How does a small protein hold on to a surface where oily side chains sit among charges of both signs? The site here offered leucines, an isoleucine and aromatic rings, mixed in with glutamates and arginines, so a binder had to cover the hydrophobic parts while accommodating the charged ones. The target was a gamma-glutamylcyclotransferase AIG2-like domain-containing protein from Comamonadaceae, and the binder was an 88-residue minibinder. Every structure and binding effect we will discuss was computed, and none has been tested by experiment.

The target sequence was: MPQPPRFDSARHVFVYGTLRRGGSNDITRLDPPPVPVGTAAVPGVLYDLGAYPGIALTGPASEGEGRVPVLGEVYAITPALERCLDRIEEVWPEPSGEYVKREVMVCLKESGAELSCLVYEISPAFLRGAPRLLHGDWMASR

The starting binder was: RERSIEERVERLEELVERLREYFGRYFDARIERQFQRAIERFRELAAEFPFLRERLFRRVVRRFKQIFEEHFGGHPGRFALLLEAVER

Backbone model:
Amino acid sequence: MPQPPRFDSARHVFVYGTLRRGGSNDITRLDPPPVPVGTAAVPGVLYDLGAYPGIALTGPASEGEGRVPVLGEVYAITPALERCLDRIEEVWPEPSGEYVKREVMVCLKESGAELSCLVYEISPAFLRGAPRLLHGDWMASR
Amino acid sequence: RERSIEERVERLEELVERLREYFGRYFDARIERQFQRAIERFRELAAEFPFLRERLFRRVVRRFKQIFEEHFGGHPGRFALLLEAVER
Repeated sequence: MPQPPRFDSARHVFVYGTLRRGGSNDITRLDPPPVPVGTAAVPGVLYDLGAYPGIALTGPASEGEGRVPVLGEVYAITPALERCLDRIEEVWPEPSGEYVKREVMVCLKESGAELSCLVYEISPAFLRGAPRLLHGDWMASR
Repeated sequence: RERSIEERVERLEELVERLREYFGRYFDARIERQFQRAIERFRELAAEFPFLRERLFRRVVRRFKQIFEEHFGGHPGRFALLLEAVER
């Protein structure tokens, strides 16, 4: 018996790098395109990996004073689009180990609404002395 | 100038051949499969998502560096030169 799509558990993704709107790999080029929901800032450190970034999540309880969060955008995605993102980030079907799929609570700047969002976090093994982007905004450096 | 997916795959395959020549019996089939799987992932994803091909190429280059470090971490200078040739 086939399982229907899980519409009652619609997913959201937080994108912070090249997939951002207007970026070099704008997520809205995917088919079907995701639905924009808003913008947010997530506790973490943004690293410059050259052609794309990686976030290392720090979590709200572990935040130091004066840390600049990572800016990004939130999109609603279908299960099919989630599979595309998982393949693109190489977390499925065979993980490369570079990114790890996480789920974090995100507060939208536009509404103050809180959502659980998928985020693709860079694995520490792949940082290898990459520079930090202390301002937290991939689009500002591009 | 942007290189085609096929040109990039060819350069990555050439790097694998150069590594095989350099390391001889220490470059066994398990190690070669890791490089070849990385190339195939790049080829497949870049064909399906052409607008991502630059990011995907930089990722396969980073994956090559990781595989090399894992198995041949004592020879960084030679790998760096070979990799620079691939990136041109």

The binder met the target with its second and third helices and the loop between them. Each trial was made from the best design up to that point, which I will call the working design.

Trial 1 was E69K, in the binder's third helix, where the glutamate formed a salt bridge with target R128. The predicted outcome, compared with the working design, was a loss. The variant could not be placed reliably on the target, perhaps because lysine brought a positive charge toward that arginine.

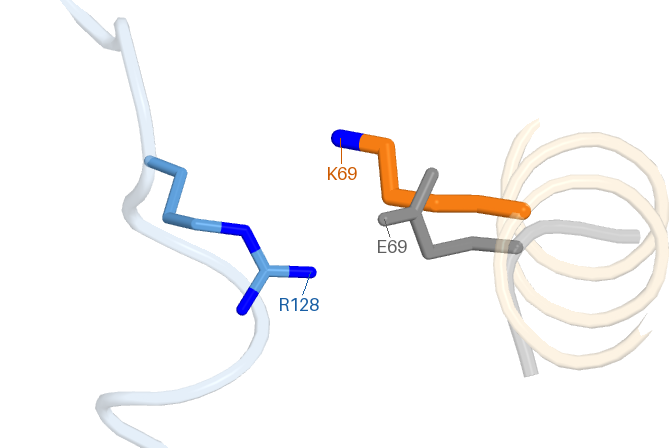
E69K beside target R128, with the old side chain in gray, the new one in orange and target residues in blue. Dashes in these pictures mark polar contacts in a single prediction; only those that persist from model to model count as bonds in the text.

Trial 2, V86I, changed a valine in the binder's fourth helix that had no lasting contact with the target. When it was introduced, predicted binding was essentially unchanged. Isoleucine also stayed clear of the target, and we kept valine.

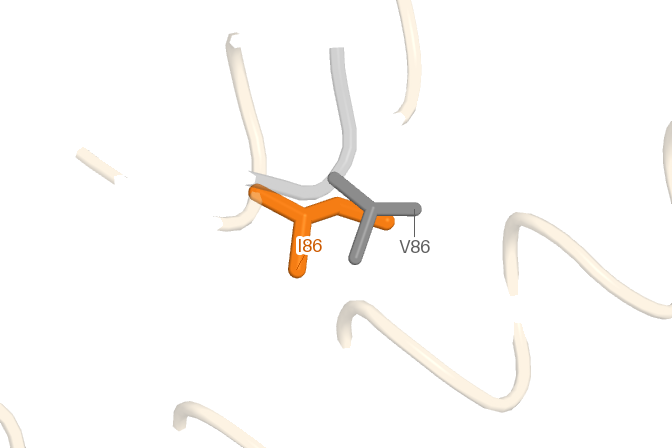
V86I, with no target residue near enough to draw.

Trial 3 was E48Q, in the second helix, where the glutamate paired with target R87. The variant's predicted grip loosened, and no dependable bound arrangement emerged. Glutamine has nearly the shape of glutamate without the charge, so the salt bridge itself probably mattered.

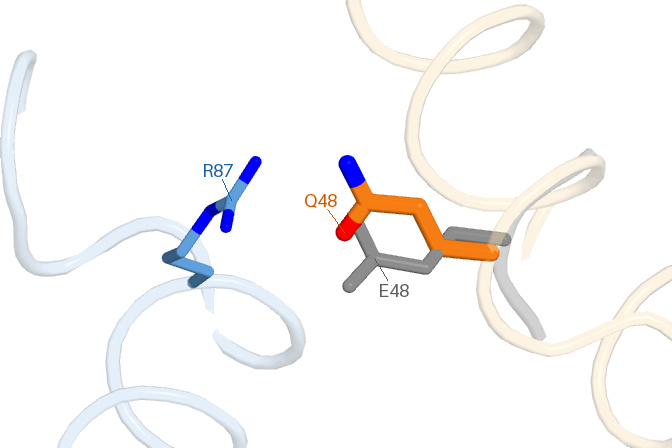
E48Q and target R87.

Trial 4 was L52M, in the binder's loop, where leucine rested against target N25 and I88. Predicted engagement intensified, and this became the working design. Methionine touched the same residues, while binder R41 and R59 gained contact with target E90 and E89, respectively, and binder F51 lost its backbone hydrogen bond to N25. The flexible, unbranched side chain may have let the loop settle more comfortably.

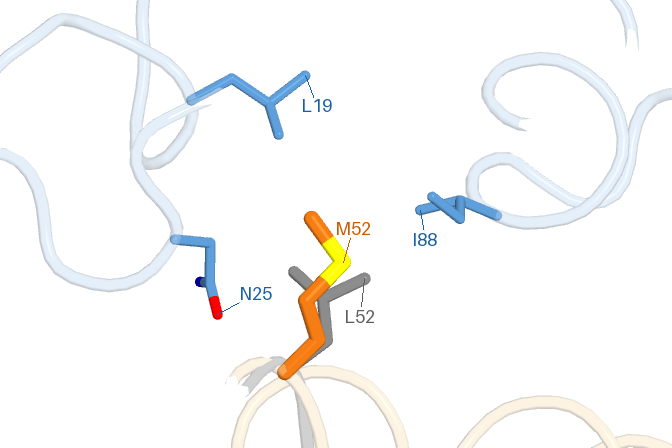
L52M among target L19, N25 and I88.

Trial 5 combined R41Q, M52L and R62A. Binder R41 had formed salt bridges with target E90 and E94, and M52 had touched N25 and I88. Binder R62 had lain against target L49 and Y52, paired with E98 and hydrogen-bonded to Y52 and the F126 backbone. The predicted outcome was a large loss, with no trustworthy pose. Removing arginines from an acidic surface was a plausible cause, but the methionine was undone too, so the blame could not be divided.

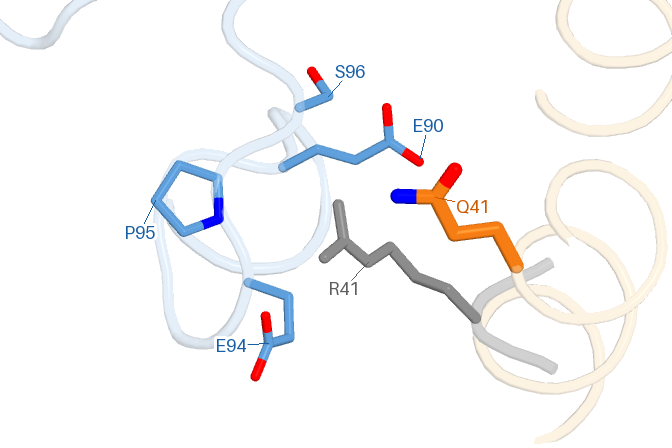
R41Q with target E90, E94, P95 and S96.

Trial 6, Q66N, shortened a third-helix amide that leaned on target F126. With this substitution, predicted binding improved, and it was carried forward. Asparagine touched target R128 and hydrogen-bonded to it, and binder L45 reached target I88, although binder R59 and R62 gave up some contacts. The shorter amide may have fitted this edge of the site better.

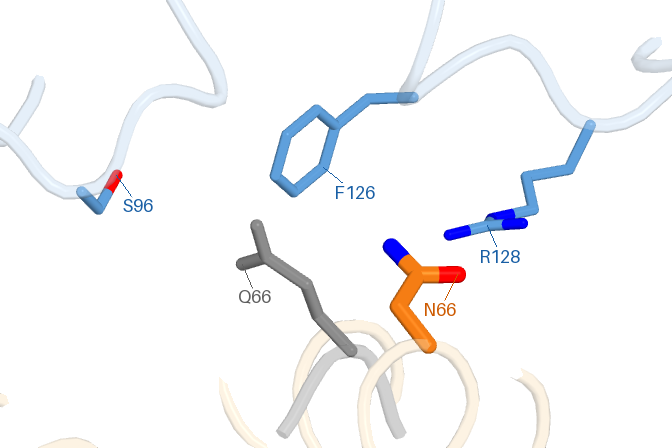
Q66N near target S96, F126 and R128.

Trial 7 was R62Q. The arginine at this stage touched target L49 and hydrogen-bonded to the backbone of F126 and L127. The predicted grip loosened sharply. Glutamine only grazed target Y52, and binder N66 lost its hold on R128, which suggested that, in this particular design, the arginine supported that end of the interface.

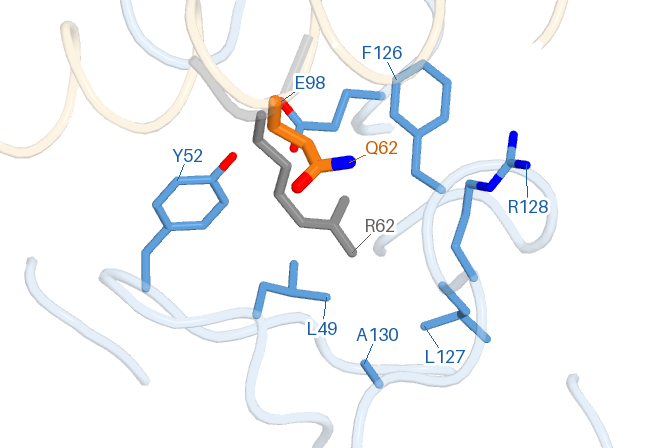
R62Q with target L49, Y52, E98, F126, L127 and R128.

Trial 8 brought together E13R, R55Y and R58H. Binder E13, in the first helix, had no steady contact. In the third helix, R55 lay against target N25 and Y52 and paired with E89, while R58 touched target A51. Predicted engagement intensified, and all three substitutions entered the working design.

Binder Y55 kept the contacts with N25 and Y52 and hydrogen-bonded to E89, H58 touched both A51 and Y52, and R13 stayed away from the target. Binder M52 also reached target L30 and R59 engaged E89 more closely, while N66 lost its hydrogen bond. Rings may have suited the surface around the target's tyrosine better than a cluster of arginines, though no single substitution could be credited.

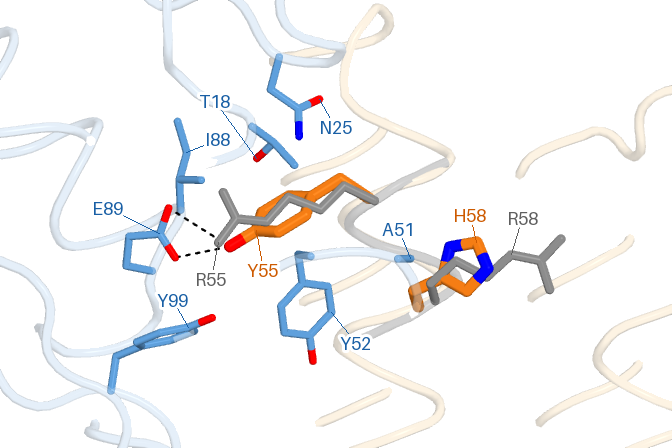
R55Y and R58H around target N25, A51, Y52 and E89.

Trial 9 applied R62Q to this new working design, where the arginine touched target L49 and Y52, paired with E98 and hydrogen-bonded to Y52 and the F126 backbone. The predicted outcome was a wash, and arginine stayed. Glutamine hydrogen-bonded to target R128, and binder E69 regained its salt bridge there, possibly in compensation. Notice that the same substitution had been very costly before, so its effect evidently depended on the rest of the binder.

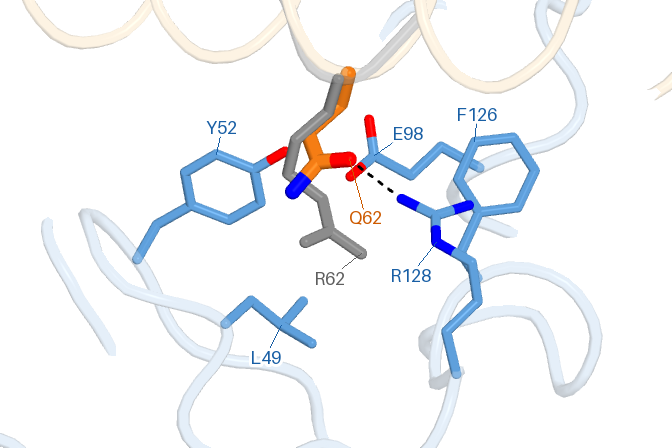
R62Q with target L49, Y52, E98, F126 and R128.

Trial 10 combined H58D, R59Y and R63G in the third helix. Binder H58 had touched target A51 and Y52, and R63 had just brushed S96. Binder R59 had lain against target Y52 and Y99, paired with E89, E90 and E98, and hydrogen-bonded to the backbone of I88 and E89. When these were introduced, predicted binding was greatly weakened. The binder took a different pose, with D58 pairing with target R29, Y59 against N25 and I88, and G63 making no steady contact. Losing the arginine's network was a likely cause, although glycine can also destabilize a helix.

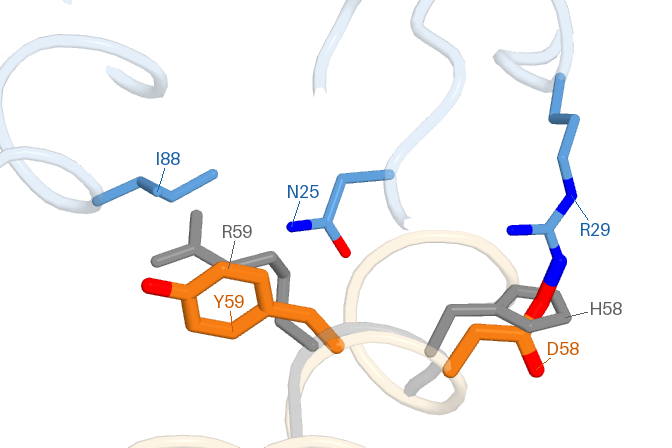
R59Y and H58D near target N25, R29 and I88, with the earlier binder superimposed on the variant's pose.

Trial 11 was R59V alone, replacing that same arginine among the target's glutamates. The predicted grip loosened greatly. Valine still touched target Y52 and E90, but its short, neutral side chain offered neither salt bridges nor hydrogen bonds. This acidic pocket apparently needed a long, positively charged hydrogen-bond donor.

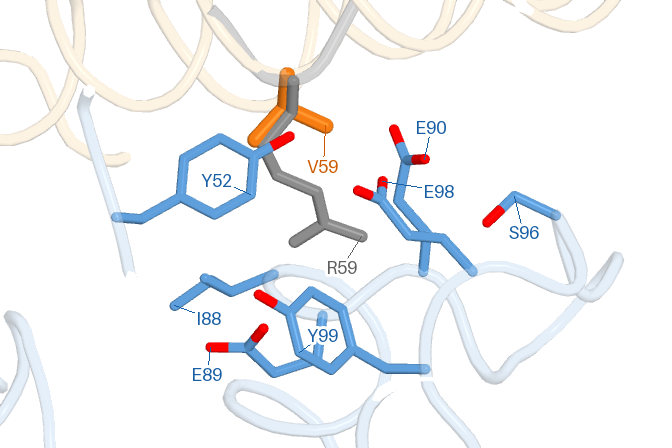
R59V among target Y52, I88, E89, E90, E98 and Y99.

Trial 12 combined L56H, A85L and E87D. Binder L56, in the third helix, only skimmed target I88, and the other two, in the fourth helix, had no steady contact. Predicted engagement persisted unchanged, and none was kept. Histidine rested on I88 and hydrogen-bonded to its backbone, but binder R59 lost its own bond to that backbone. The fourth-helix replacements remained out of contact.

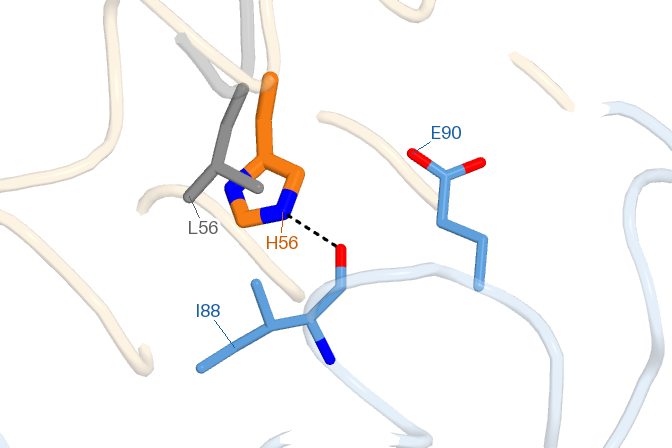
L56H near target I88 and E90.

Trial 13 took L56H by itself, again replacing the leucine at the fringe of target I88. The predicted outcome was again a wash. Histidine gained the same backbone hydrogen bond, and binder R59 again lost its own. One donor had probably just taken over from another, which showed how a new hydrogen bond can bring no net benefit.

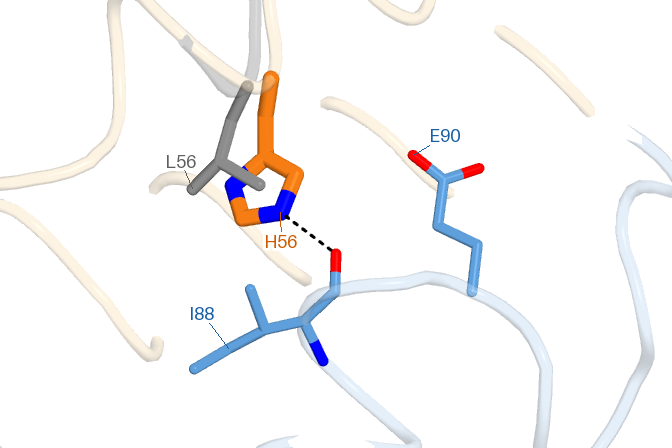
L56H on its own, with target I88 and E90.

Trial 14 combined E10R, R62Q and E87D. Binder E10 and E87 lay away from the interface, while R62 held its contacts with target L49, Y52, E98 and F126. With these in place, predicted binding was essentially unchanged, and the working design stood. Only the glutamine touched the target, resting against E98 and F126, so the arginine's salt bridge again seemed dispensable in this setting.

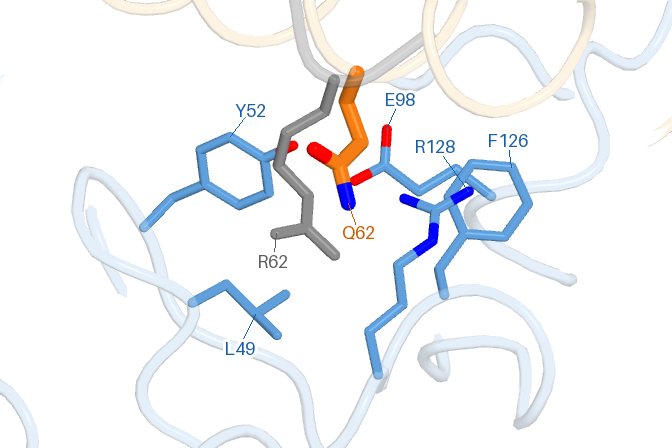
R62Q beside target L49, Y52, E98, F126 and R128.

Trial 15 combined F51Y, Y55F and H58E. In the binder's loop, F51 had covered target N25, R29 and L30. Binder Y55 had hydrogen-bonded to target E89, and H58 had touched A51 and Y52. The predicted grip loosened markedly. Binder Y51 gained a hydrogen bond to the target's D26 backbone but left L30, F55 kept its packing without the bond to E89, and E58 touched the same residues as histidine. The missing hydroxyl, or a new negative charge facing a largely acidic site, may have been responsible, but neither was tested alone.

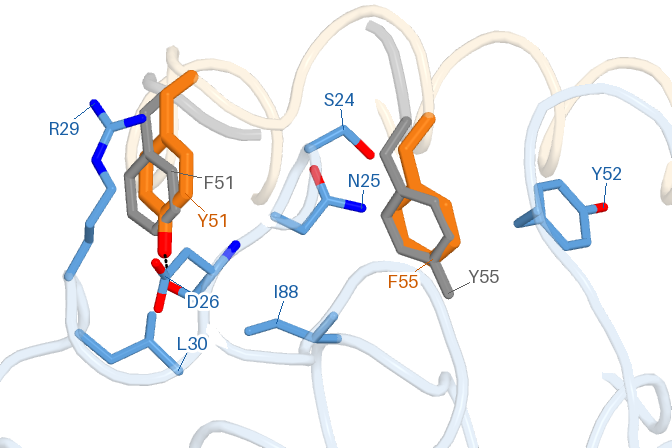
F51Y and Y55F with target N25, D26, R29, L30 and Y52.

Trial 16 combined E10R, F51R and L56H. Of the old binder residues, E10 had no steady contact, F51 covered target N25, R29 and L30, and L56 grazed I88. Predicted engagement stayed about the same, and the set was not kept. Binder R10 remained out of contact, H56 again took over the I88 backbone bond, and R51 gave up the ring's packing and sat close to the like-charged target R29. That looked unfavorable, and the contacts did not explain why it was tolerated.

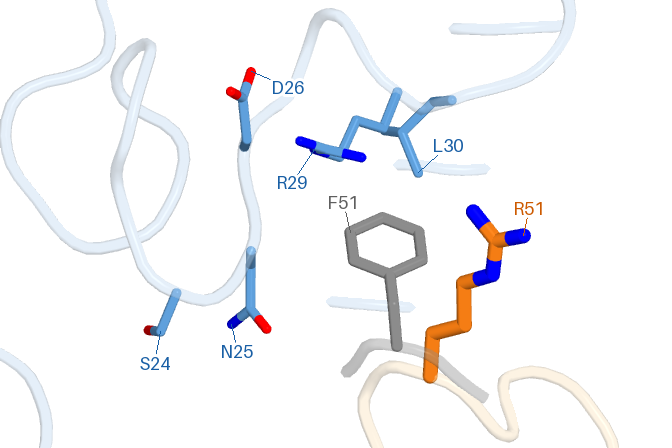
F51R near target N25, D26, R29 and L30.

Trial 17 revisited V86I, with the binder's valine still clear of the target. The predicted outcome was a wash, so valine remained. Isoleucine made no lasting contact either, which probably explained the indifference.

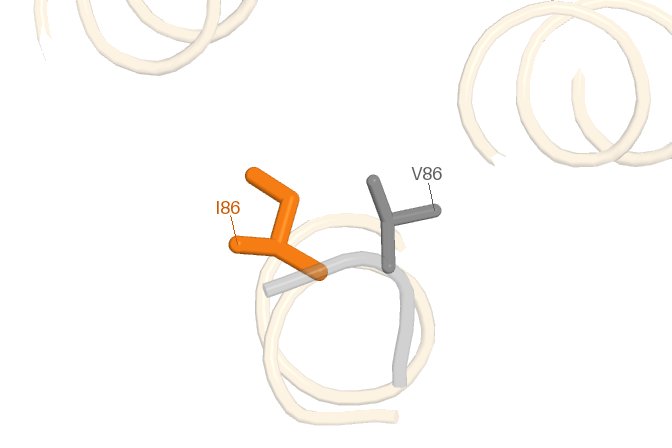
V86I, with no target residue within drawing distance.

Trial 18, R62E, reversed the charge of the binder arginine that paired with target E98 and touched L49, Y52 and F126. When it was introduced, predicted binding was essentially unchanged, and arginine was retained. Glutamate lay against E98 and F126 and formed a salt bridge with target R128, as did binder E69. With target charges of both signs within reach, this position could apparently switch partners.

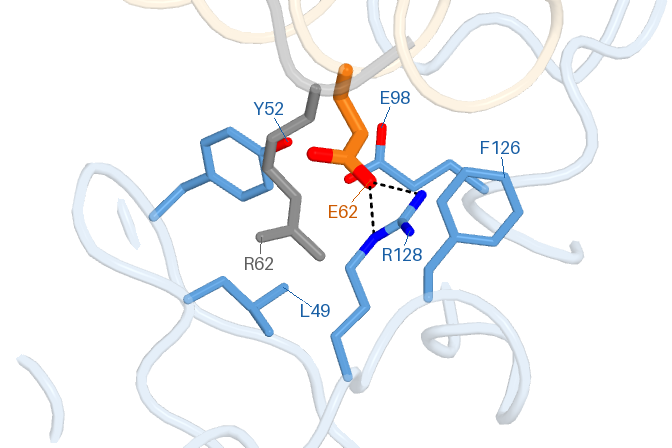
R62E with target L49, Y52, E98, F126 and R128.

The best design overall was therefore the one from trial 8, carrying E13R, L52M, R55Y, R58H and Q66N. Its modelled interface was confident, and it was predicted to bind far better than the starting design.

Its sequence was: RERSIEERVERLRELVERLREYFGRYFDARIERQFQRAIERFRELAAEFPFMREYLFHRVVRRFKNIFEEHFGGHPGRFALLLEAVER

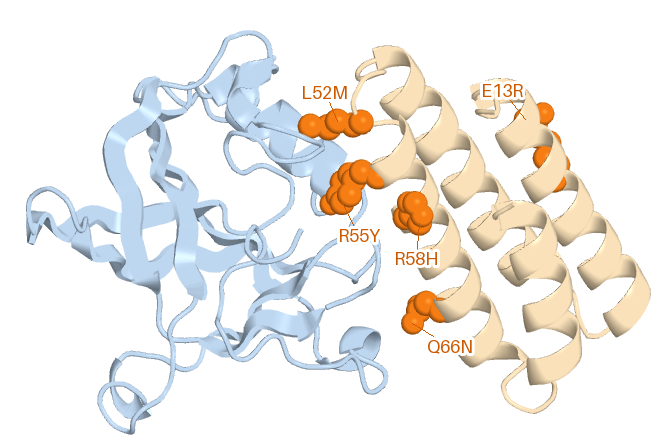
The final complex, with the target in pale blue, the binder in pale orange and side chains that differ from the start as orange spheres.

So what does this target want from a binder? Most clearly, the predictions favored arginine at binder position 59, reaching target E89, E90 and E98 and the neighboring backbone. They also favored an acid at binder position 48, opposite target R87, and methionine at 52, which joined binder F49 over target L30 and I88. Binder Y55 and H58 were favored around target Y52, though only as part of a group, and R37 and R41 paired with target glutamates without being tested individually. Asparagine was preferred at binder position 66, even though it ended up against target F126 without its hydrogen bond. Position 62 accepted arginine, glutamine or glutamate, but that freedom appeared only after trial 8.

The predictions argued against a short hydrophobic residue at binder position 59, neutralizing 48, or placing lysine at 69 near target R128. An acid at 58 deserved caution, since both variants containing one fared much worse, although each carried other substitutions. Little was predicted to come from altering the distant fourth helix, or from adding a hydrogen bond that merely displaced one the binder already made.